# A nanobody against a Fis family transcriptional regulator

The starting design was a 120-residue nanobody, modelled with its CDR3 loop lying along a strand of the target and its CDR2 loop against an acidic patch. That target was a Fis family transcriptional regulator from Alteromonadales, possibly just one domain of it.

Target: MRKSDKKLDNQIVKALTQVCHSALEDIDGFEWLTHTVNFDNFPESLKVVCIFDRNAKLAHYLKSDNKDSLTLMITKSLVDIGVELKNAQNQIELDSEENCTLYHGGNWRKRLA

Starting nanobody: QLQLVESGGGLVQAGGSLRLSCTASGRTGRMGWFRQGPGKEREFVARISRSGGYTYYADSVKGRFTISRDNAKNTLYLQMNSLKSEDTAVYYCAANSPRVVILPDEFDSWGKGTRVTVSS

Modelled complex:
Amino acid sequence: MRKSDKKLDNQIVKALTQVCHSALEDIDGFEWLTHTVNFDNFPESLKVVCIFDRNAKLAHYLKSDNKDSLTLMITKSLVDIGVELKNAQNQIELDSEENCTLYHGGNWRKRLA
Amino acid sequence: QLQLVESGGGLVQAGGSLRLSCTASGRTGRMGWFRQGPGKEREFVARISRSGGYTYYADSVKGRFTISRDNAKNTLYLQMNSLKSEDTAVYYCAANSPRVVILPDEFDSWGKGTRVTVSS
């Protein structure tokens, strides 16, 4: 990883950490988030995966009046550091601990690969 | 830096019970218990989500151990029933900080451990 890519990745982590703190307060069933990126195809390769604990909580969020709040918080936080997502719909994903357990035995490296 | 302090370990007869506790110095995300027996690698025991809504157990302890948490006290518990000699180990509390996780199956904070000895 280039030094400039490491610096940018650290900025992304810091920005997304703020989103994580807000989501933990505001969104029932939100647990944590992570990102993946290939800096040779940036920003298009940047994916942010938001993890809920149970599918019932995830379904409730998707039916709520605030169903876009994660996308909005993530997009704003990234814009604040100069990162503009080209297709936020496809670059921001939702998942759950329940699904990881059902389909990948709890192994997030395998599920996110 | 998040600090985790385990307690409740000790000597117990096979078939007995112990309850382990782990107090965190601040807010935590996912939490879990691991153990390391003599001459063995550290192994997973149980994991609990931040809210407490999801738990997951190693097959070797399922039905005998119960993980729980009290977020008002920043405390994680492991209730261990029907203890066997093979449960003898140092038990470690683990937690994620509430942040972006680069290695999502790993925990970024660990306690120093509490010793459990099960005699027959």

Every structure and outcome here was computed, and no affinity was measured. Numbering runs sequentially along each chain, without an antibody scheme.

In CDR3, the binder's Val101 and Pro104 rested on the target's Trp32, while binder Asp105 reached the backbone of target Trp108 and Arg109. In CDR2, binder Ser49 and Ser51 met the target's Glu31. We'll compare each variant with the baseline, meaning the best design up to that point.

## S49F

We begin with the binder's Ser49, which sat against the target's Glu31 and became phenylalanine. Against the baseline, S49F was predicted to make a far poorer binder. No reliable pose emerged, so we can only suspect that the ring was too big for the space.

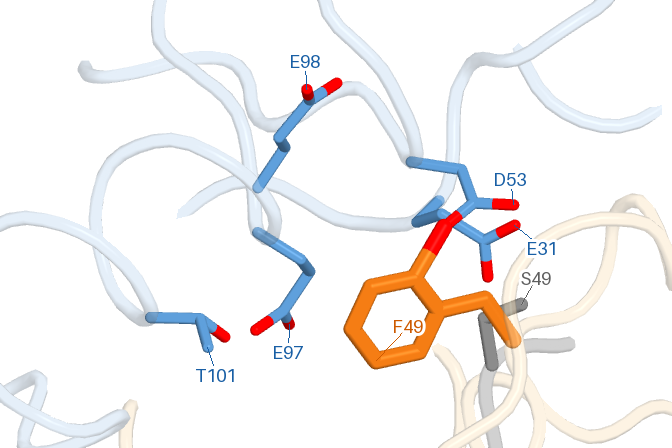
S49F near target Glu31, Asp53 and Glu97, with the old side chain gray, the new one orange and target residues blue. Dashes in these pictures mark polar contacts in a single prediction; the text goes by what most predictions agree on, which may be fewer bonds.

## V101K

The binder's Val101 lay on target Trp32 and hydrogen-bonded through its backbone to target Leu33 and Thr34. With lysine substituted, the baseline was expected to remain the better binder. The variant could not be placed with confidence, but a charge probably suited this hydrophobic contact poorly.

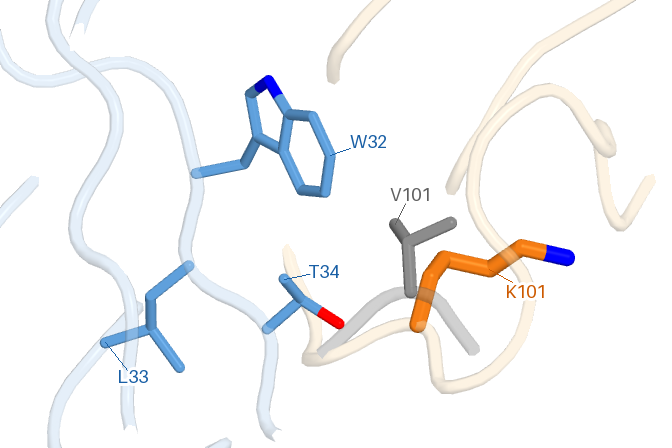
V101K beside target Trp32, Leu33 and Thr34.

## L103D

Next, aspartate replaced the binder's Leu103, which only grazed the target's Arg109. Predicted affinity turned out higher, and L103D entered the baseline. Asp103 formed a salt bridge with that arginine, and binder Tyr56 gained a hydrogen bond to the backbone of target Gly105. The likely benefit was turning a nearly idle side chain into a charge partner.

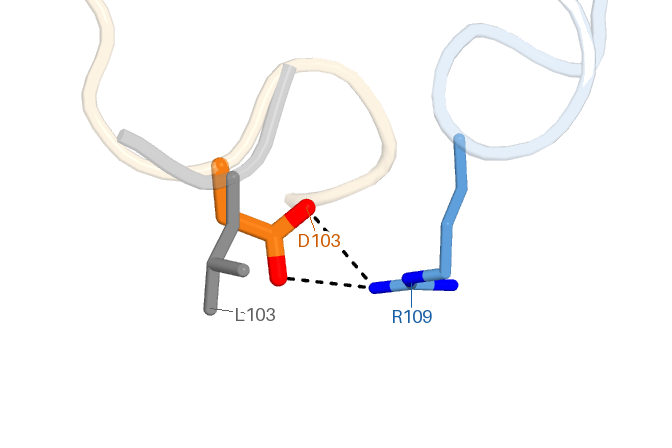
L103D beside target Arg109.

## P104F

The binder's Pro104, nestled against target Trp32 and Trp108, became phenylalanine. The P104F variant was predicted to be less able to bind. The ring kept both tryptophans and added target Thr34, Arg109 and Leu112, but binder Asp105 lost its packing on Trp108. The extra bulk may have disturbed its neighbour.

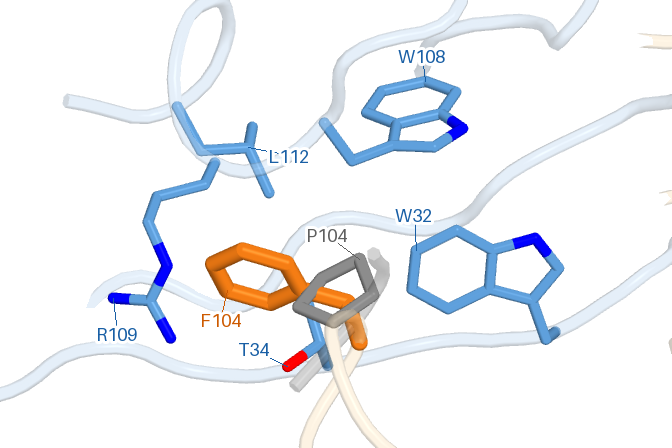
P104F among target Trp32, Thr34, Trp108, Arg109 and Leu112.

## V101L

Back on the target's Trp32, the binder's Val101 became leucine. Against the baseline, V101L was predicted to make a better binder, and it was carried forward. Its contacts stayed the same, while binder Arg50 and Tyr56 lost hydrogen bonds, so the contacts don't explain the gain. Perhaps leucine's longer reach fitted the tryptophan better.

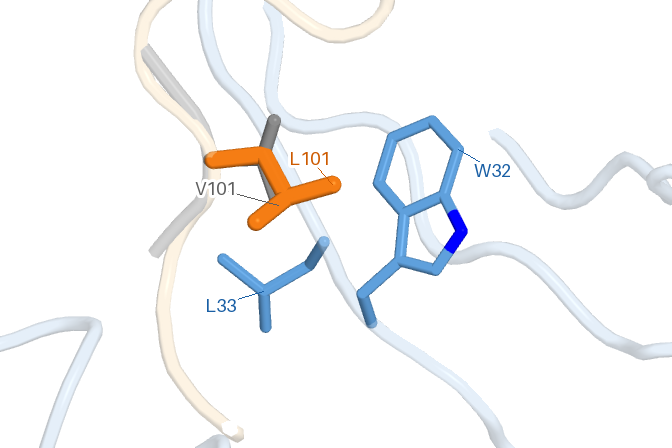
V101L beside target Trp32 and Leu33.

## P104F on the V101L+L103D baseline

Phenylalanine again replaced the binder's Pro104, which now touched target Thr34 as well as both tryptophans. With this substitution, the baseline was expected to be the better binder by far. The ring reached the same target residues as before. Some contacts appeared elsewhere, but the losses included binder Arg30's salt bridge to target Glu97, suggesting that the bulk shifted the wider interface.

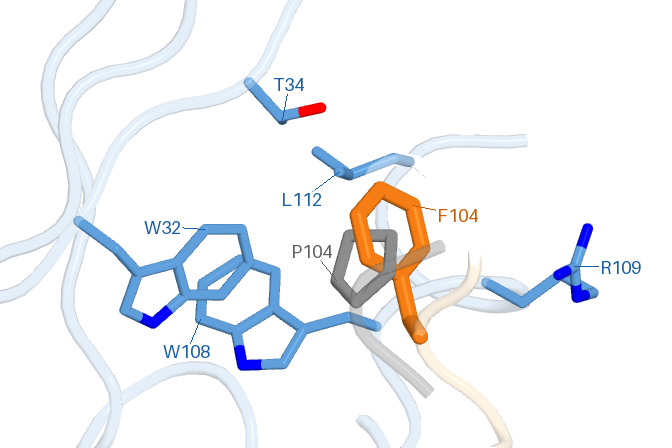
P104F on V101L+L103D, among target Trp32, Thr34, Trp108, Arg109 and Leu112.

## D105E

The binder's Asp105 hydrogen-bonded to the backbone of target Trp108 and Arg109 and paired with that arginine's charge. Following a change to glutamate, computed affinity turned out lower. Glu105 kept the bond to Trp108 but lost both polar links to Arg109, although binder Glu106 picked up a salt bridge there. An extra methylene probably carried the carboxylate past its best position.

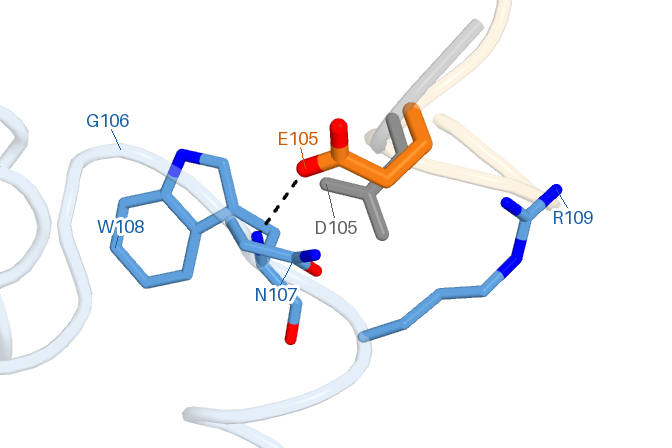
D105E beside target Asn107, Trp108 and Arg109.

## P104V

Valine then replaced the binder's Pro104 against target Trp32, Thr34 and Trp108. The P104V variant was predicted to bind less well. Valine kept those contacts and added target Leu112, but binder Arg30 lost its salt bridge. Since even a modest side chain fell short, proline's shape and rigidity probably mattered.

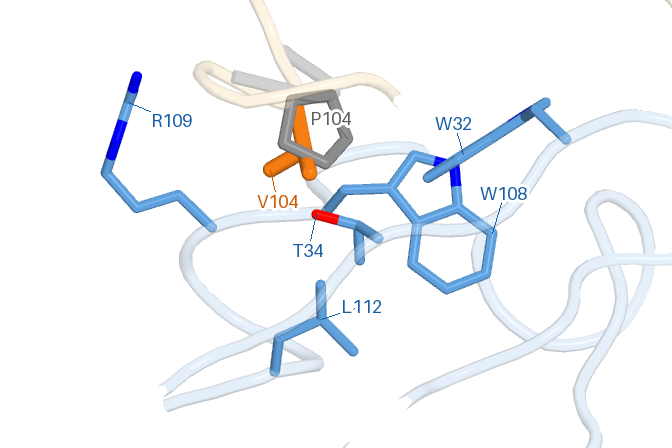
P104V among target Trp32, Thr34, Trp108 and Leu112.

## L101I

The binder's Leu101, resting on target Trp32, became its isomer, isoleucine. Against the baseline, L101I was predicted to give a poorer binder. The local contacts persisted, though binder Asp105 left target Asn107. Isoleucine, like valine, branches right beside the backbone, and that shape may fit less comfortably here.

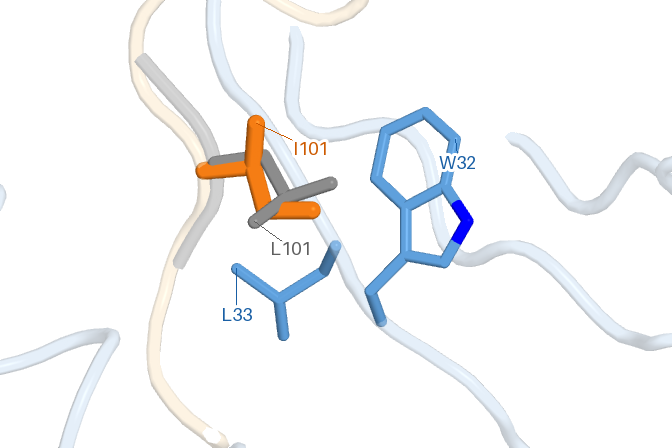
L101I beside target Trp32 and Leu33.

## S51E

Over in CDR2, the binder's Ser51 hydrogen-bonded to target Glu31 and Asp53. With glutamate in its place, the baseline was expected to stay the better binder. Glu51 kept only the backbone bond to Glu31 and brought negative charge near target Asp28, Glu31 and Asp53. It apparently traded a useful hydroxyl for repulsion.

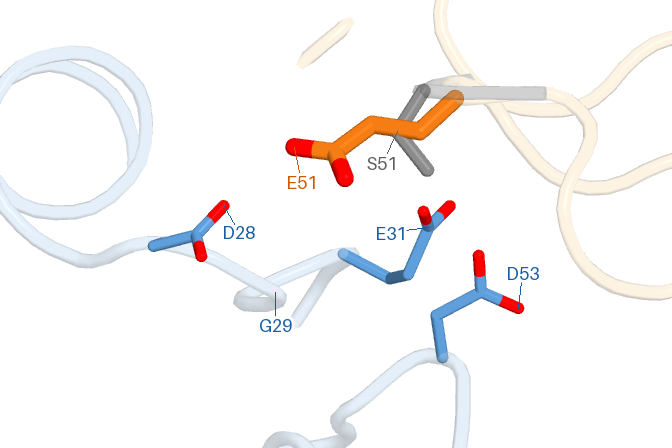
S51E near target Asp28, Glu31 and Asp53.

## S51F

The same serine, bonded to the same target acids, next became phenylalanine. Modelled affinity turned out much lower. The ring merely brushed target Phe30 and Glu31, and the position's hydrogen bonds were gone. So avoiding negative charge seemed insufficient: this spot probably needed a small hydrogen-bond donor.

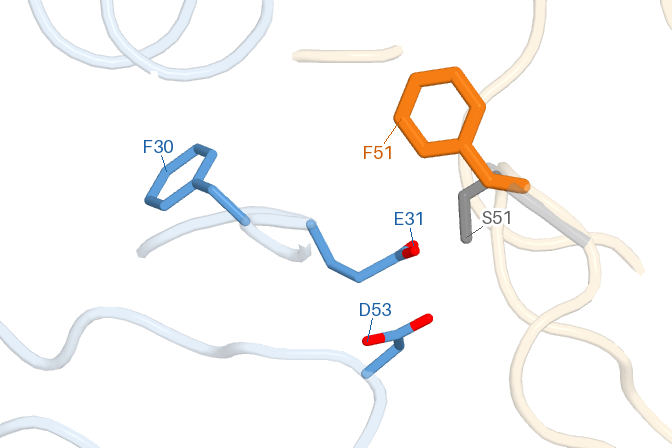
S51F near target Phe30, Glu31 and Asp53.

## S49D

Aspartate replaced the binder's Ser49, which still leaned on target Glu31. The S49D variant was predicted to be far less able to bind. Asp49 kept that contact but put its charge close to target Glu31 and Asp53. Repulsion was the likely cost, at a position that seemed to tolerate neither acid nor bulk.

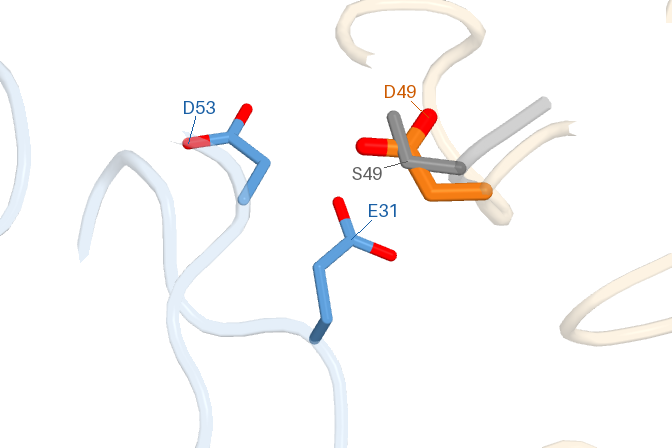
S49D near target Glu31 and Asp53.

## D105S

Serine took over from the binder's Asp105, which held the backbone of target Trp108 and Arg109. Against the baseline, D105S was predicted to leave a weaker binder. Ser105 touched and hydrogen-bonded to Arg109, but the backbone bonds and salt bridge disappeared. Those target residues begin a helix, where exposed amide groups generally welcome a carboxylate, and a hydroxyl was probably a poor stand-in.

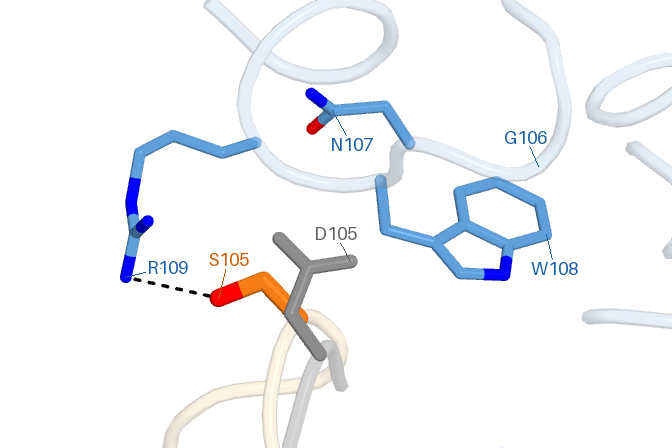
D105S beside target Asn107, Trp108 and Arg109.

## L101M

The binder's Leu101, on target Trp32, now became methionine. With this substitution, the baseline was expected to be roughly matched as a binder, and leucine stayed. Met101 preserved the packing and the backbone bonds. Like leucine, it is hydrophobic and unbranched beside the backbone, which may explain the tie.

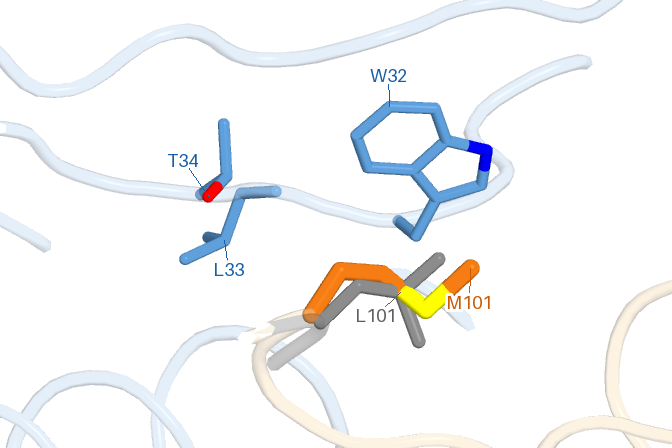
L101M beside target Trp32, Leu33 and Thr34.

## L101H

Histidine then replaced that leucine along target Trp32, Leu33 and Thr34. Predicted affinity came out far lower. His101 still touched Trp32 but lost the backbone pairing with Leu33, and binder Ser49 and Ser51 each lost a contact with target Glu31. A polar ring may have pulled the loop away from the strand.

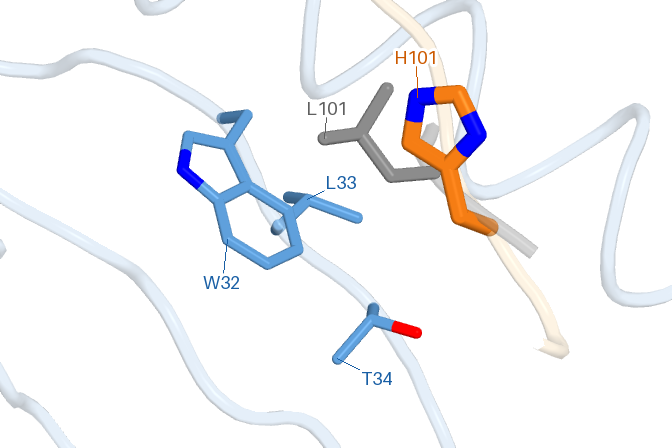
L101H beside target Trp32, Leu33 and Thr34.

## D105T

The binder's Asp105, seated against target Asn107, Trp108 and Arg109, became threonine. The D105T variant was expected to be less able to bind. Like serine, threonine held on only to Arg109, without a salt bridge or backbone bonds. Together with glutamate's result, this suggested that both aspartate's charge and its length counted.

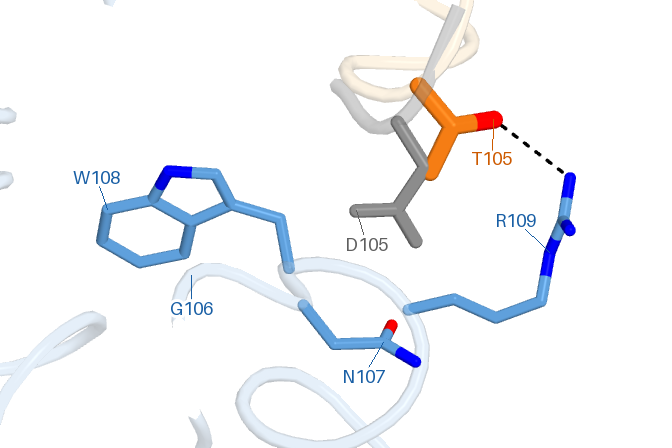
D105T beside target Asn107, Trp108 and Arg109.

## R99G

Glycine replaced the binder's Arg99, which made only glancing contact with target Thr17, Cys20, Trp32 and Leu33. Against the baseline, R99G was predicted to yield a better binder, and it was kept. Gly99 formed a new backbone-to-backbone hydrogen bond with Leu33. Shedding a long side chain and gaining flexibility probably let the loop settle against the strand.

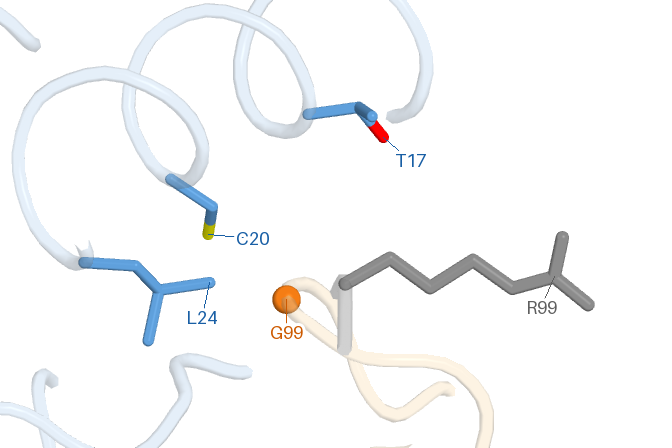
R99G near target Thr17, Cys20 and Leu24.

## G53W

The binder's Gly53 hydrogen-bonded through its backbone to target Arg54. With tryptophan there, the baseline was expected to remain the stronger binder. Trp53 lay against the arginine but lost the hydrogen bond, and binder Tyr54 switched its own bond from target Thr101 to Glu98. The large ring seemingly displaced this turn.

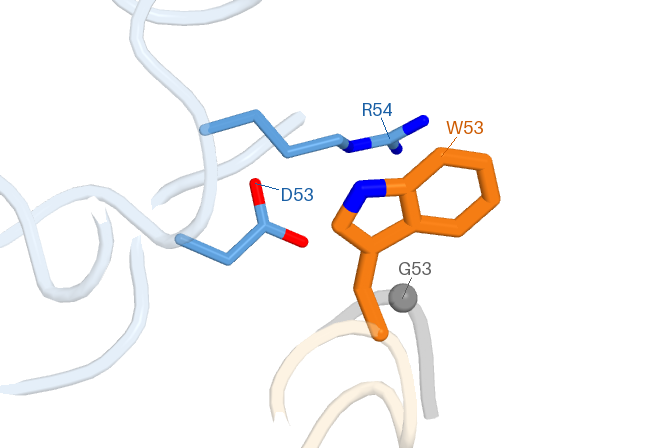
G53W beside target Asp53 and Arg54.

## I102N

The binder's Ile102, touching target Val13, became asparagine. Computed affinity turned out about the same, so isoleucine was retained. Asn102 only skimmed target Val13 and Thr34, which suggested that the original hydrophobic contact contributed little.

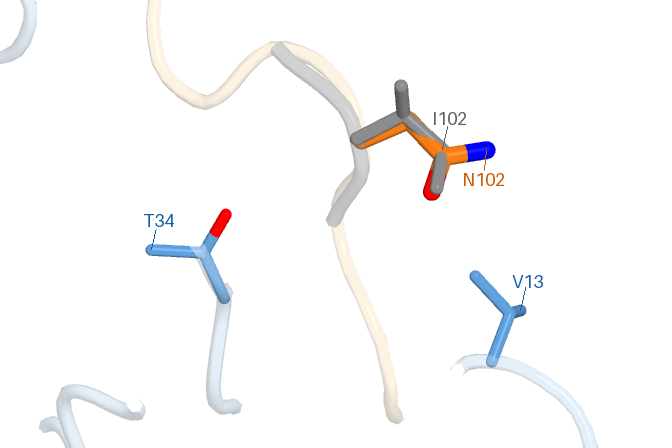
I102N near target Val13 and Thr34.

## R99G+V101L+L103D

The best design in the series carried R99G+V101L+L103D. It was predicted to bind far better than the start, and its interface was modelled with confidence.

Final nanobody: QLQLVESGGGLVQAGGSLRLSCTASGRTGRMGWFRQGPGKEREFVARISRSGGYTYYADSVKGRFTISRDNAKNTLYLQMNSLKSEDTAVYYCAANSPGVLIDPDEFDSWGKGTRVTVSS

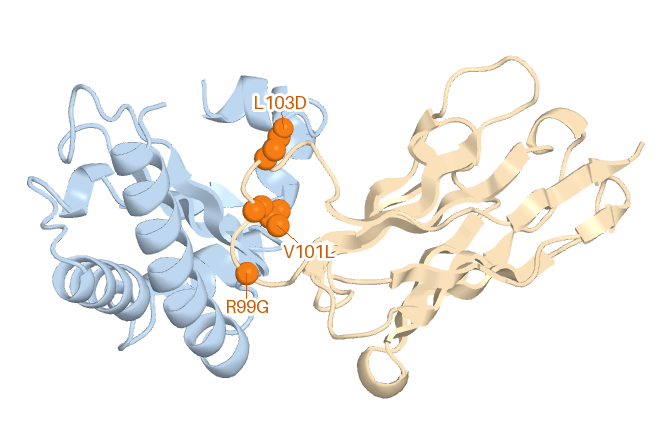
The final complex, with the target pale blue, the binder pale orange and the R99G+V101L+L103D positions as orange spheres.

So what did this target want from a binder? Along its strand at Trp32 to Thr34, the predictions favored backbone pairing, with glycine at binder position 99 and leucine or methionine at 101. Around the target's Trp108 and Arg109, they favored a binder proline at 104, flanked by aspartates at 103 and 105. Near the target's Glu31, Asp53 and Arg54, they favored small binder residues: serines at 49 and 51, and glycine at 53. Binder position 102 appeared more forgiving.

The predictions argued against acids at binder positions 49 and 51, large rings at 49, 51, 53 and 104, and charged, polar or beta-branched side chains at 101. Negative charge was favored where it faced the target's Arg109, and simply touching more of the target was no guarantee of better predicted binding.